Scientist: How does a binder grip a patch of prolines and aromatic rings, where there is little to hydrogen-bond with except nearby glutamates and exposed backbone? That is the problem posed by the DUF2249 domain-containing protein from a Gammaproteobacteria bacterium.

The target sequence is MLDEKFFDASEMEPPAPFEQALSLLAELRPGEYLRMAHRMIPWPLLEYCQQRNLEHRVQSGETAKYDILFWYKQDTDRISHLFRGEP

The starting minibinder, 90 residues long, is MSDYEELDRLYKKVKKAKTKRGFLKWSYKFLQKLSEVSYRSPELMEIRKKIFPLWLALPLGKLSKKERKEKEKKLKKLAKKAAKVLKEIE

Predicted structure:
């Protein structure tokens, strides 16, 4: 079972969501994932992750329009039960 | 408001920003919008690729005031070019 790190970016002003996500991602370990609630797809953050070997998925959110999941590739088989909707 | 009109509006906010946090805020919003529309042109994609590392260095880098101003200047120049390119293809 992966441990969730969570924060809600939906009411934050840029660049605060990006800054907090980077802080949490810097501390993220295998066995954990980050779930970020947001009103929009955070394209700059997704590009950051692509350059750093972090997997991500954008999906419908539980409370905000989107949930963005971030995890390490080695945990991919352990996270798919959290996926909602089409990629 | 068209994609060009919004991108241009954001560019003007970036150009006029007077504080470090204000510049960071408006250039992030500009980069976000550019990312949403860059699929429309290979040239927009290339400009976005150049802007991203400049923007990233601002919150993450320990930059001298001179280094920061150089990156801000380059970012503004690229943002102006991106708005012009989008105007031409709309």
């Amino acid at each position: 079972m992966l441990d969730e790190k969570f924060f809600d970016a939906s009411e934050m002003e840029p660049p605060a969501p990006f800054e907090q996500a980077l802080s949490l991602l810097a501390e993220l370990r295998p066995g954990e994932y980050l779930r970020m609630a947001h009103r929009m797809i955070p394209w700059p953050l997704l590009e950051y992750c692509q350059q750093r070997n972090l997997e991500h998925r954008v999906q419908s959110g539980e409370t905000a329009k989107y949930d963005i999941l971030f995890w390490y590739k080695q945990d991919t088989d352990r996270i798919s039960h959290l996926f909602r909707g089409e990629p | 408001m068209s994609d060009y009109e919004e991108l241009d509006r954001l560019y003007k906010k970036v150009k006029k920003a007077k504080t470090k946090r204000g510049f960071l805020k408006w250039s992030y919003k500009f980069l976000q919008k550019l990312s949403e529309v860059s699929y429309r042109s290979p040239e927009l994609m290339e400009i976005r690729k150049k802007i991203f590392p400049l923007w990233l260095a601002l919150p993450l880098g320990k930059l001298s005031k001179k280094e920061r101003k150089e990156k801000e200047k380059k970012l503004k120049k690229l943002a102006k070019k991106a708005a012009k390119v989008l105007k031409e293809i709309e």

Colleague: Every structure and binding verdict here is computed, with no experiment behind it. The site includes target loop residues E13 to P15 and M40 to P42, along with helical residues such as F18, E19, L22, W43, P44, E47 and Y48. The binder meets it with helices 2 and 3. Each mutant is built on the incumbent, the best design so far, and judged against it.

Scientist: What happens with Q to W at position 32, in helix 2, plus L to V at position 60, in helix 3?

Colleague: Predicted binding is far weaker. In the incumbent, Q32 hydrogen-bonds to the backbone of target I41 and W43, while L60 rests against target L22. The mutant has no reliable placement, and either mutation could be responsible.

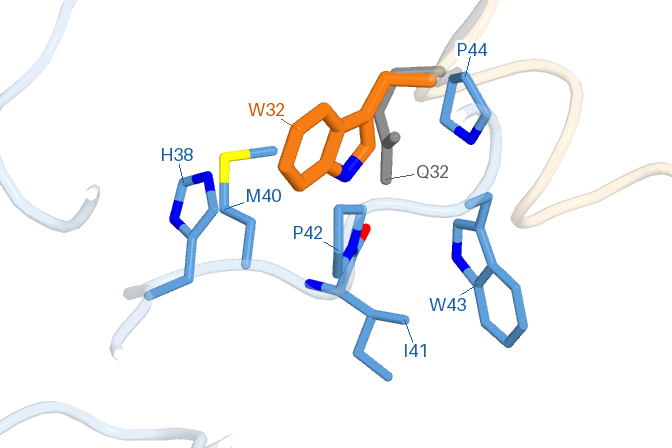
Q to W at position 32 near target M40 to P44, with the old side chain gray, the new one orange and target residues blue. Throughout, dashed lines are the polar contacts of just the one model drawn; the text goes by what most predictions agree on, which may be fewer bonds.

Scientist: And Q to A at position 32, alone?

Colleague: That is predicted to bind much worse, again without a trustworthy pose. Alanine cannot make the amide's hydrogen bonds or match its packing against target M40 and W43, which suggests that this side chain anchors the binder.

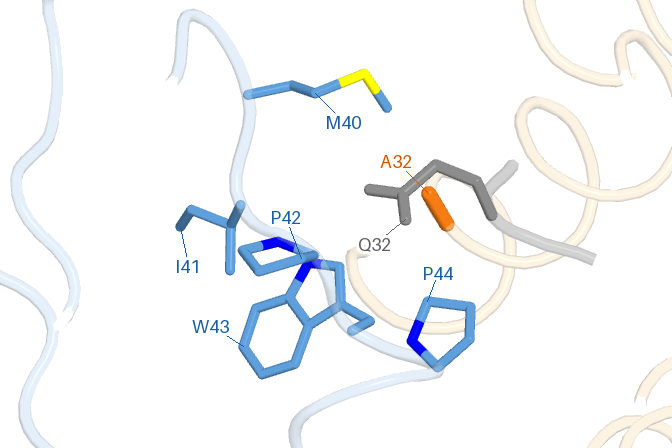
Q to A at position 32, beside target I41 and W43.

Scientist: What about P to D at position 59, in helix 3?

Colleague: It is computed to be favorable, and becomes the incumbent. Proline only grazes target E19, whereas aspartate sits against it despite their shared negative charge. Binder K25 also loses touch with target P14. These contacts hardly explain a gain, though removing a proline might relax the helix.

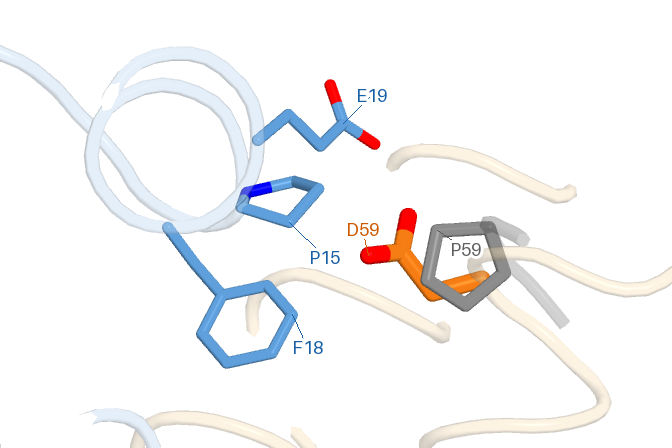
P to D at position 59, with target P15, F18 and E19.

Scientist: Take K to R at position 25, in helix 2, with L to V at position 56, in helix 3.

Colleague: The pair is expected to reduce affinity. Arginine lies against target P14 but lacks the lysine's salt bridge to target E13. Valine keeps the leucine's contact with target Y48 and loses F18, while binder L60 shifts from target L22 to F18. Either mutation may contribute.

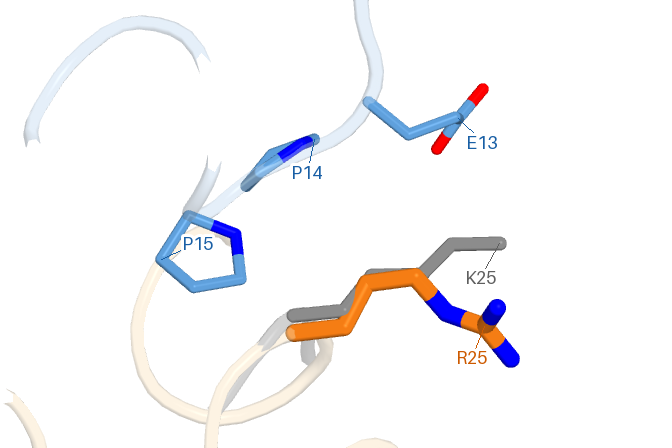
K to R at position 25, near target E13, P14 and P15.

Scientist: How about R to A at position 21, in helix 2, and Q to M at position 32?

Colleague: This mutant is predicted to bind far worse. Its pose is uncertain, but alanine cannot replace the arginine's salt bridge to target E19, and methionine has no amide for the target backbone. The two effects cannot be separated.

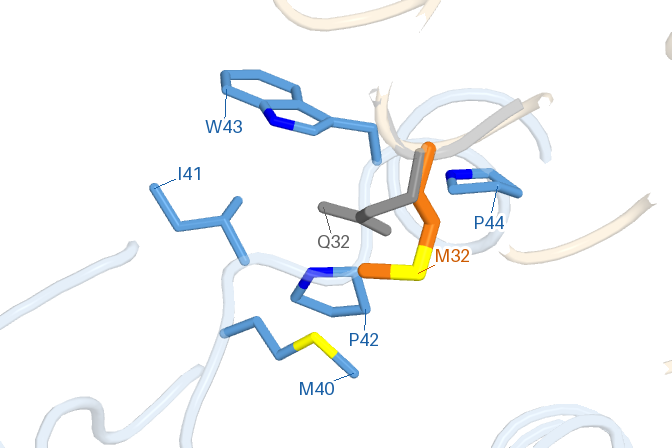
Q to M at position 32, alongside target M40 to P44.

Scientist: What does F to V at position 52, in helix 3, do?

Colleague: It is computed to be strongly unfavorable. The phenyl ring spans target P44, E47 and Y48, while valine reaches only E47. Binder Y28 also loses target F18, and binder L56 loses target Y48, so the ring probably supports the packing around it.

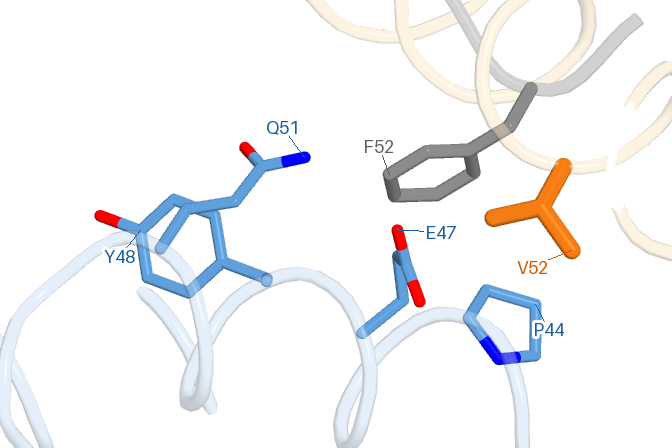
F to V at position 52, facing target P44, E47 and Y48.

Scientist: And D to Q at position 59?

Colleague: Predicted binding is weaker. Glutamine replaces the like-charge pairing with a hydrogen bond to target E19 and reaches target P15 and F18. However, binder W55 loses target P15, and binder L60 loses target L22. The longer side chain may win its contacts at its neighbors' expense.

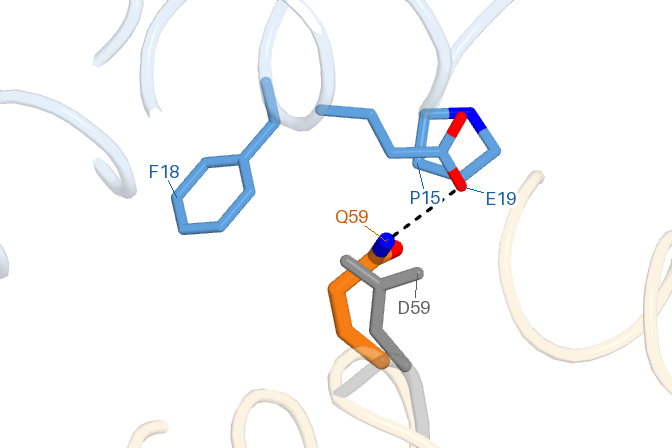
D to Q at position 59, among target P15, F18 and E19.

Scientist: Suppose we take Y to L at position 28, in helix 2, and F to H at position 52.

Colleague: Together they are expected to reduce affinity sharply. The incumbent's Y28 covers target P14, F18 and P44, and its F52 also meets that P44. Aromatic faces suit proline rings, so a nonaromatic leucine and a smaller, polar histidine may both fit poorly, but no dependable pose shows which matters.

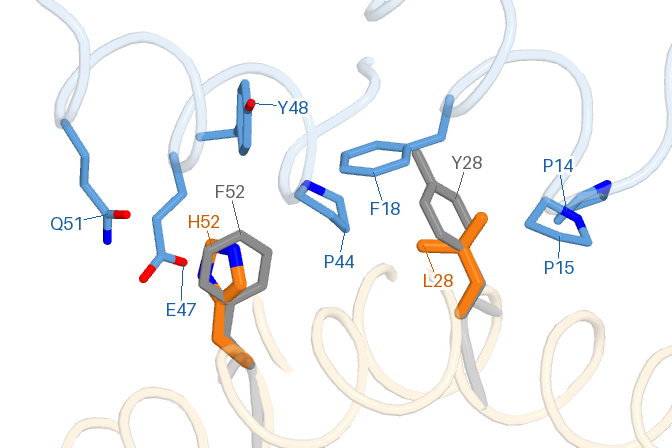
Y to L at position 28 and F to H at position 52, overlaid on the earlier pose with target P14, F18, P44 and Y48.

Scientist: What of L to T at position 56?

Colleague: The mutant is predicted to bind worse. Leucine bridges target F18 and Y48, but threonine merely brushes F18. It seems too short and polar for the space between those rings.

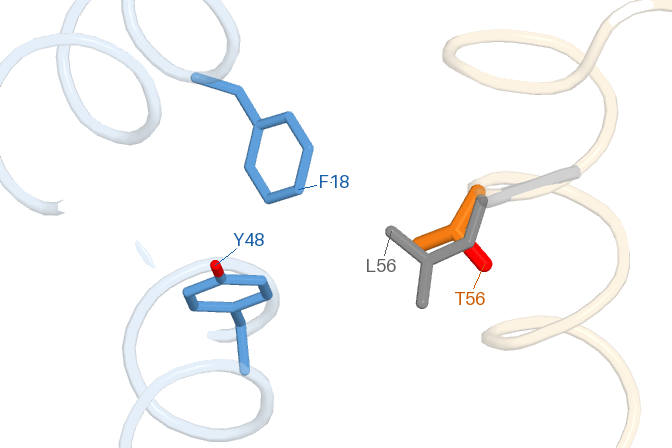
L to T at position 56, with target F18 and Y48.

Scientist: And L to Q at position 56?

Colleague: Predicted binding is much weaker. Glutamine retains target Y48 but not F18, and binder Q32 loses its hydrogen bond to the backbone of target W43. A polar amide in this greasy spot may unsettle the wider interface.

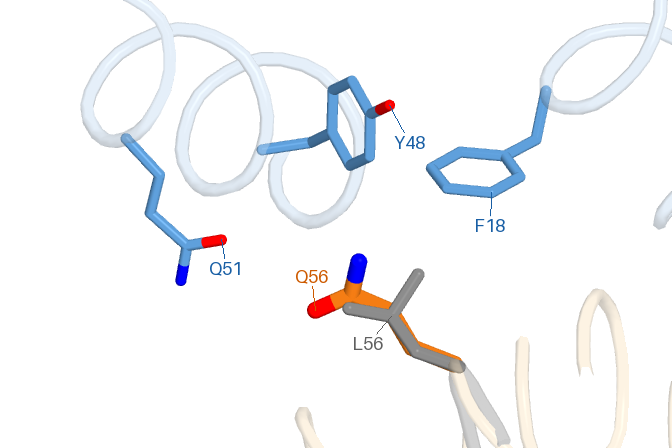
L to Q at position 56, near target F18, Y48 and Q51.

Scientist: How does F to A at position 52 fare?

Colleague: It is computed to be highly unfavorable. Alanine gives up target P44 and Y48 and only skims E47. As with valine, a small hydrophobic group apparently cannot cover what the ring does.

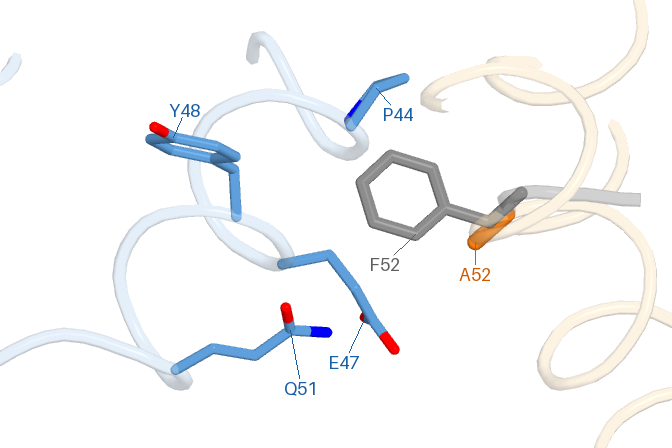
F to A at position 52, opposite target P44, E47 and Y48.

Scientist: What about P to N at position 53 with L to I at position 60, both in helix 3?

Colleague: This combination is expected to enhance affinity, so the incumbent now carries both alongside D59. Asparagine lightly touches target Q51, where proline has no steady contact, and isoleucine keeps the leucine's contact with target L22. Binder Q32 also regains packing against target W43. Replacing another helical proline may help, but neither mutation can be credited alone.

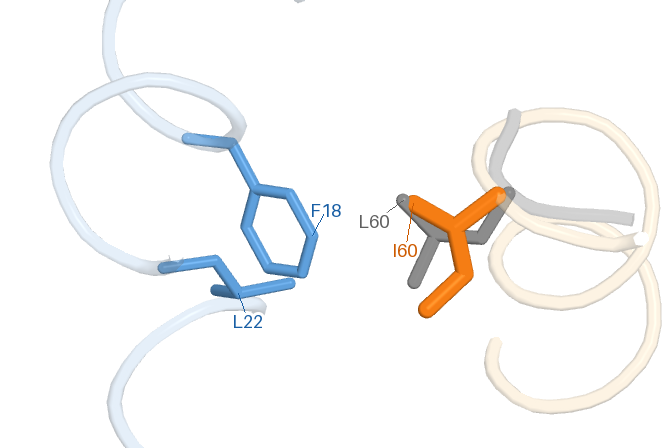
L to I at position 60, beside target F18 and L22.

Scientist: Then L to Y at position 56?

Colleague: It is predicted to bind worse. Tyrosine touches target F18 and Y48 just as leucine does, so the contacts leave this unexplained. With the other substitutions here, it suggests that leucine's particular size and shape matter.

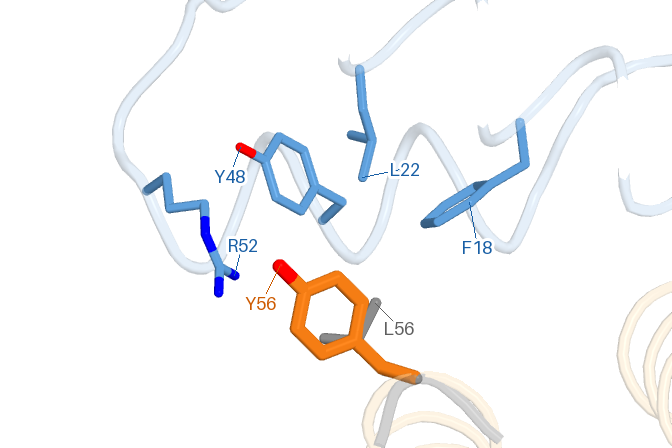
L to Y at position 56, amid target F18, L22, Y48 and R52.

Scientist: Consider Q to A at position 32 with R to Y at position 48, in helix 3.

Colleague: Predicted binding is far weaker, and the placement is unreliable. The mutant gives up both the amide that binds the target backbone and the arginine that pairs with target E47. Alanine alone already carries a large predicted penalty, so this says little about the tyrosine.

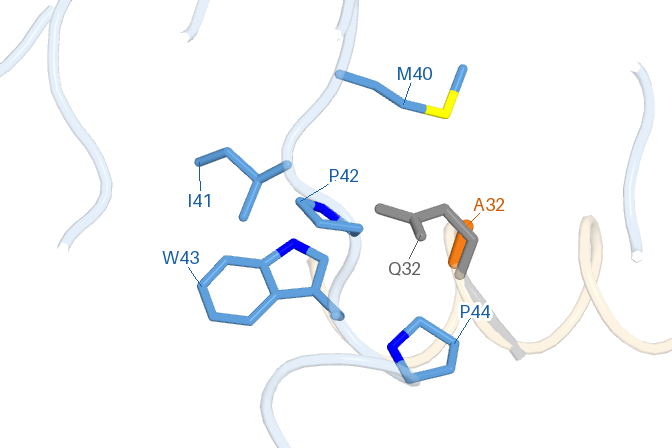
Q to A at position 32, superimposed on the earlier pose with target M40 to P44.

Scientist: What about Q to N at position 32?

Colleague: That mutant is predicted to bind better and takes over as incumbent. Asparagine keeps the hydrogen bonds to the backbone of target I41 and W43, still lies against W43, and trades target M40 for P44. An amide that is one carbon shorter may make the same bonds with a snugger fit and less flexibility to lose.

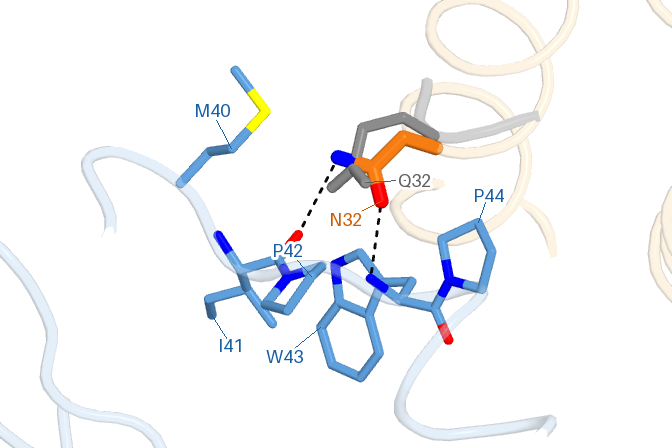
Q to N at position 32, with target M40, I41, W43 and P44.

Scientist: And Y to L at position 28 with R to Y at position 48?

Colleague: The pair is computed to be very unfavorable, with no credible pose. It removes the ring that lies over target P14, F18 and P44, along with the salt bridge to target E47. Neither mutation appears alone, so their shares are unknown.

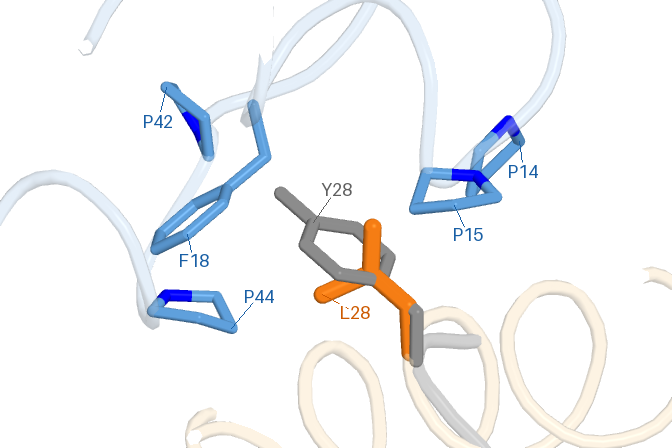
Y to L at position 28, laid onto the earlier pose near target P14, F18 and P44.

Scientist: How about L to F at position 24, in helix 2, and D to E at position 59?

Colleague: These are expected to reduce affinity greatly. Phenylalanine keeps the leucine's contact with target P15, and glutamate stays near the like-charged target E19 while reaching F18. Binder W55 loses target P15, and binder I60 loses target L22. That echoes glutamine at position 59 and hints at crowding, though the phenylalanine could also contribute.

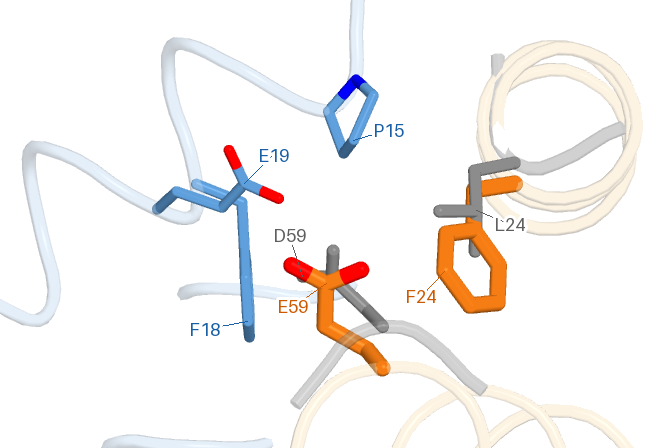
D to E at position 59 and L to F at position 24, around target P15, F18 and E19.

Scientist: What comes of Y to A at position 28 and E to F at position 36, both in helix 2?

Colleague: Predicted binding is much weaker, and the binder cannot be placed with confidence. Alanine strips away the ring over target P14, F18 and P44, while phenylalanine replaces a glutamate resting on target W43. The missing ring is a plausible cause, but is not isolated.

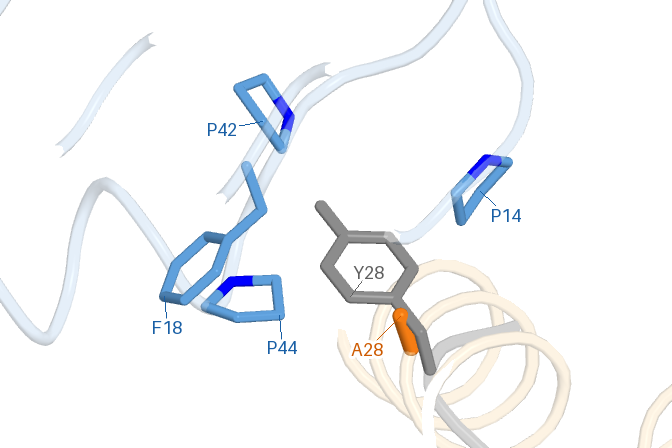
Y to A at position 28, by target P14, F18 and P44.

Scientist: And K to W at position 25 with Y to L at position 28?

Colleague: This mutant is predicted to bind far worse, with its pose unresolved. In this incumbent, K25 only grazes target E13, P14 and P15, whereas Y28 has substantial contacts. Every mutant lacking that tyrosine fares badly in the predictions, which points toward it, although each carries a second mutation.

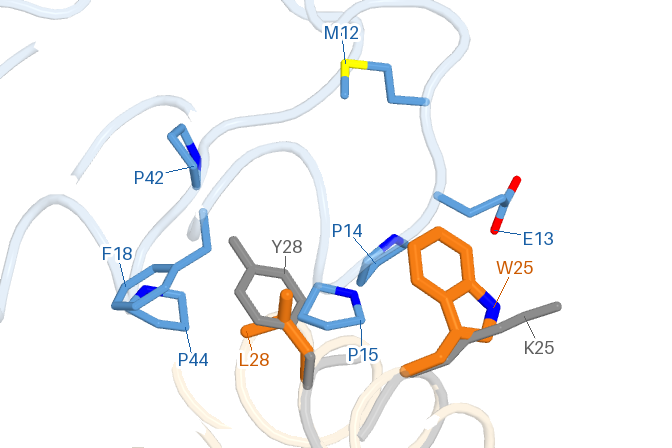
Y to L at position 28 and K to W at position 25, overlaid on the earlier pose with target E13, P14, P15 and F18.

Scientist: Which design comes out best overall?

Colleague: The one carrying Q to N at position 32, P to N at position 53, P to D at position 59 and L to I at position 60. It has a confidently modelled interface and is predicted to bind far better than the start.

Its sequence is MSDYEELDRLYKKVKKAKTKRGFLKWSYKFLNKLSEVSYRSPELMEIRKKIFNLWLALDIGKLSKKERKEKEKKLKKLAKKAAKVLKEIE

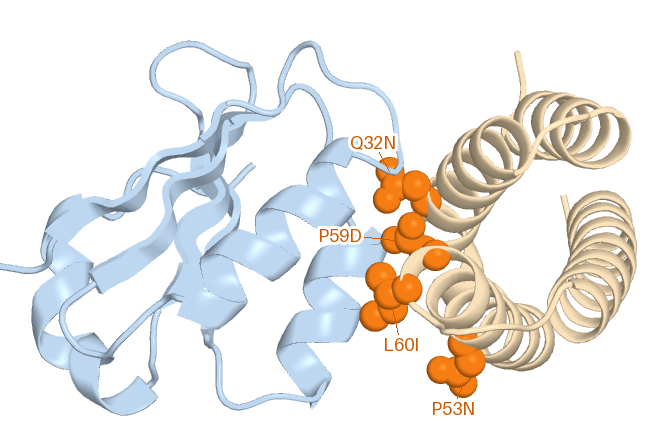
The final complex, with the target pale blue, the binder pale orange and side chains that differ from the start as orange spheres.

Scientist: So what does this target want from a binder?

Colleague: The predictions favor an amide at binder position 32, preferably asparagine, bonding to the backbone of target I41 and W43. They favor phenylalanine at 52 across target P44, E47 and Y48, and leucine at 56 between target F18 and Y48. Less directly, they support tyrosine at 28 over target P14, F18 and P44.

Around that core, the best design keeps W55 against target P15 and F18, and I60 against target L22. Its R21, K29 and R48 form salt bridges to target E19, E13 and E47 respectively, though none is tested alone. At binder position 59, the short aspartate is preferred despite the neighboring negative charge.

The predictions argue against losing the amide at 32, shrinking either core aromatic, making 56 smaller, polar or bulkier, and lengthening 59. Helix 3 also does better in the designs that shed its prolines at 53 and 59.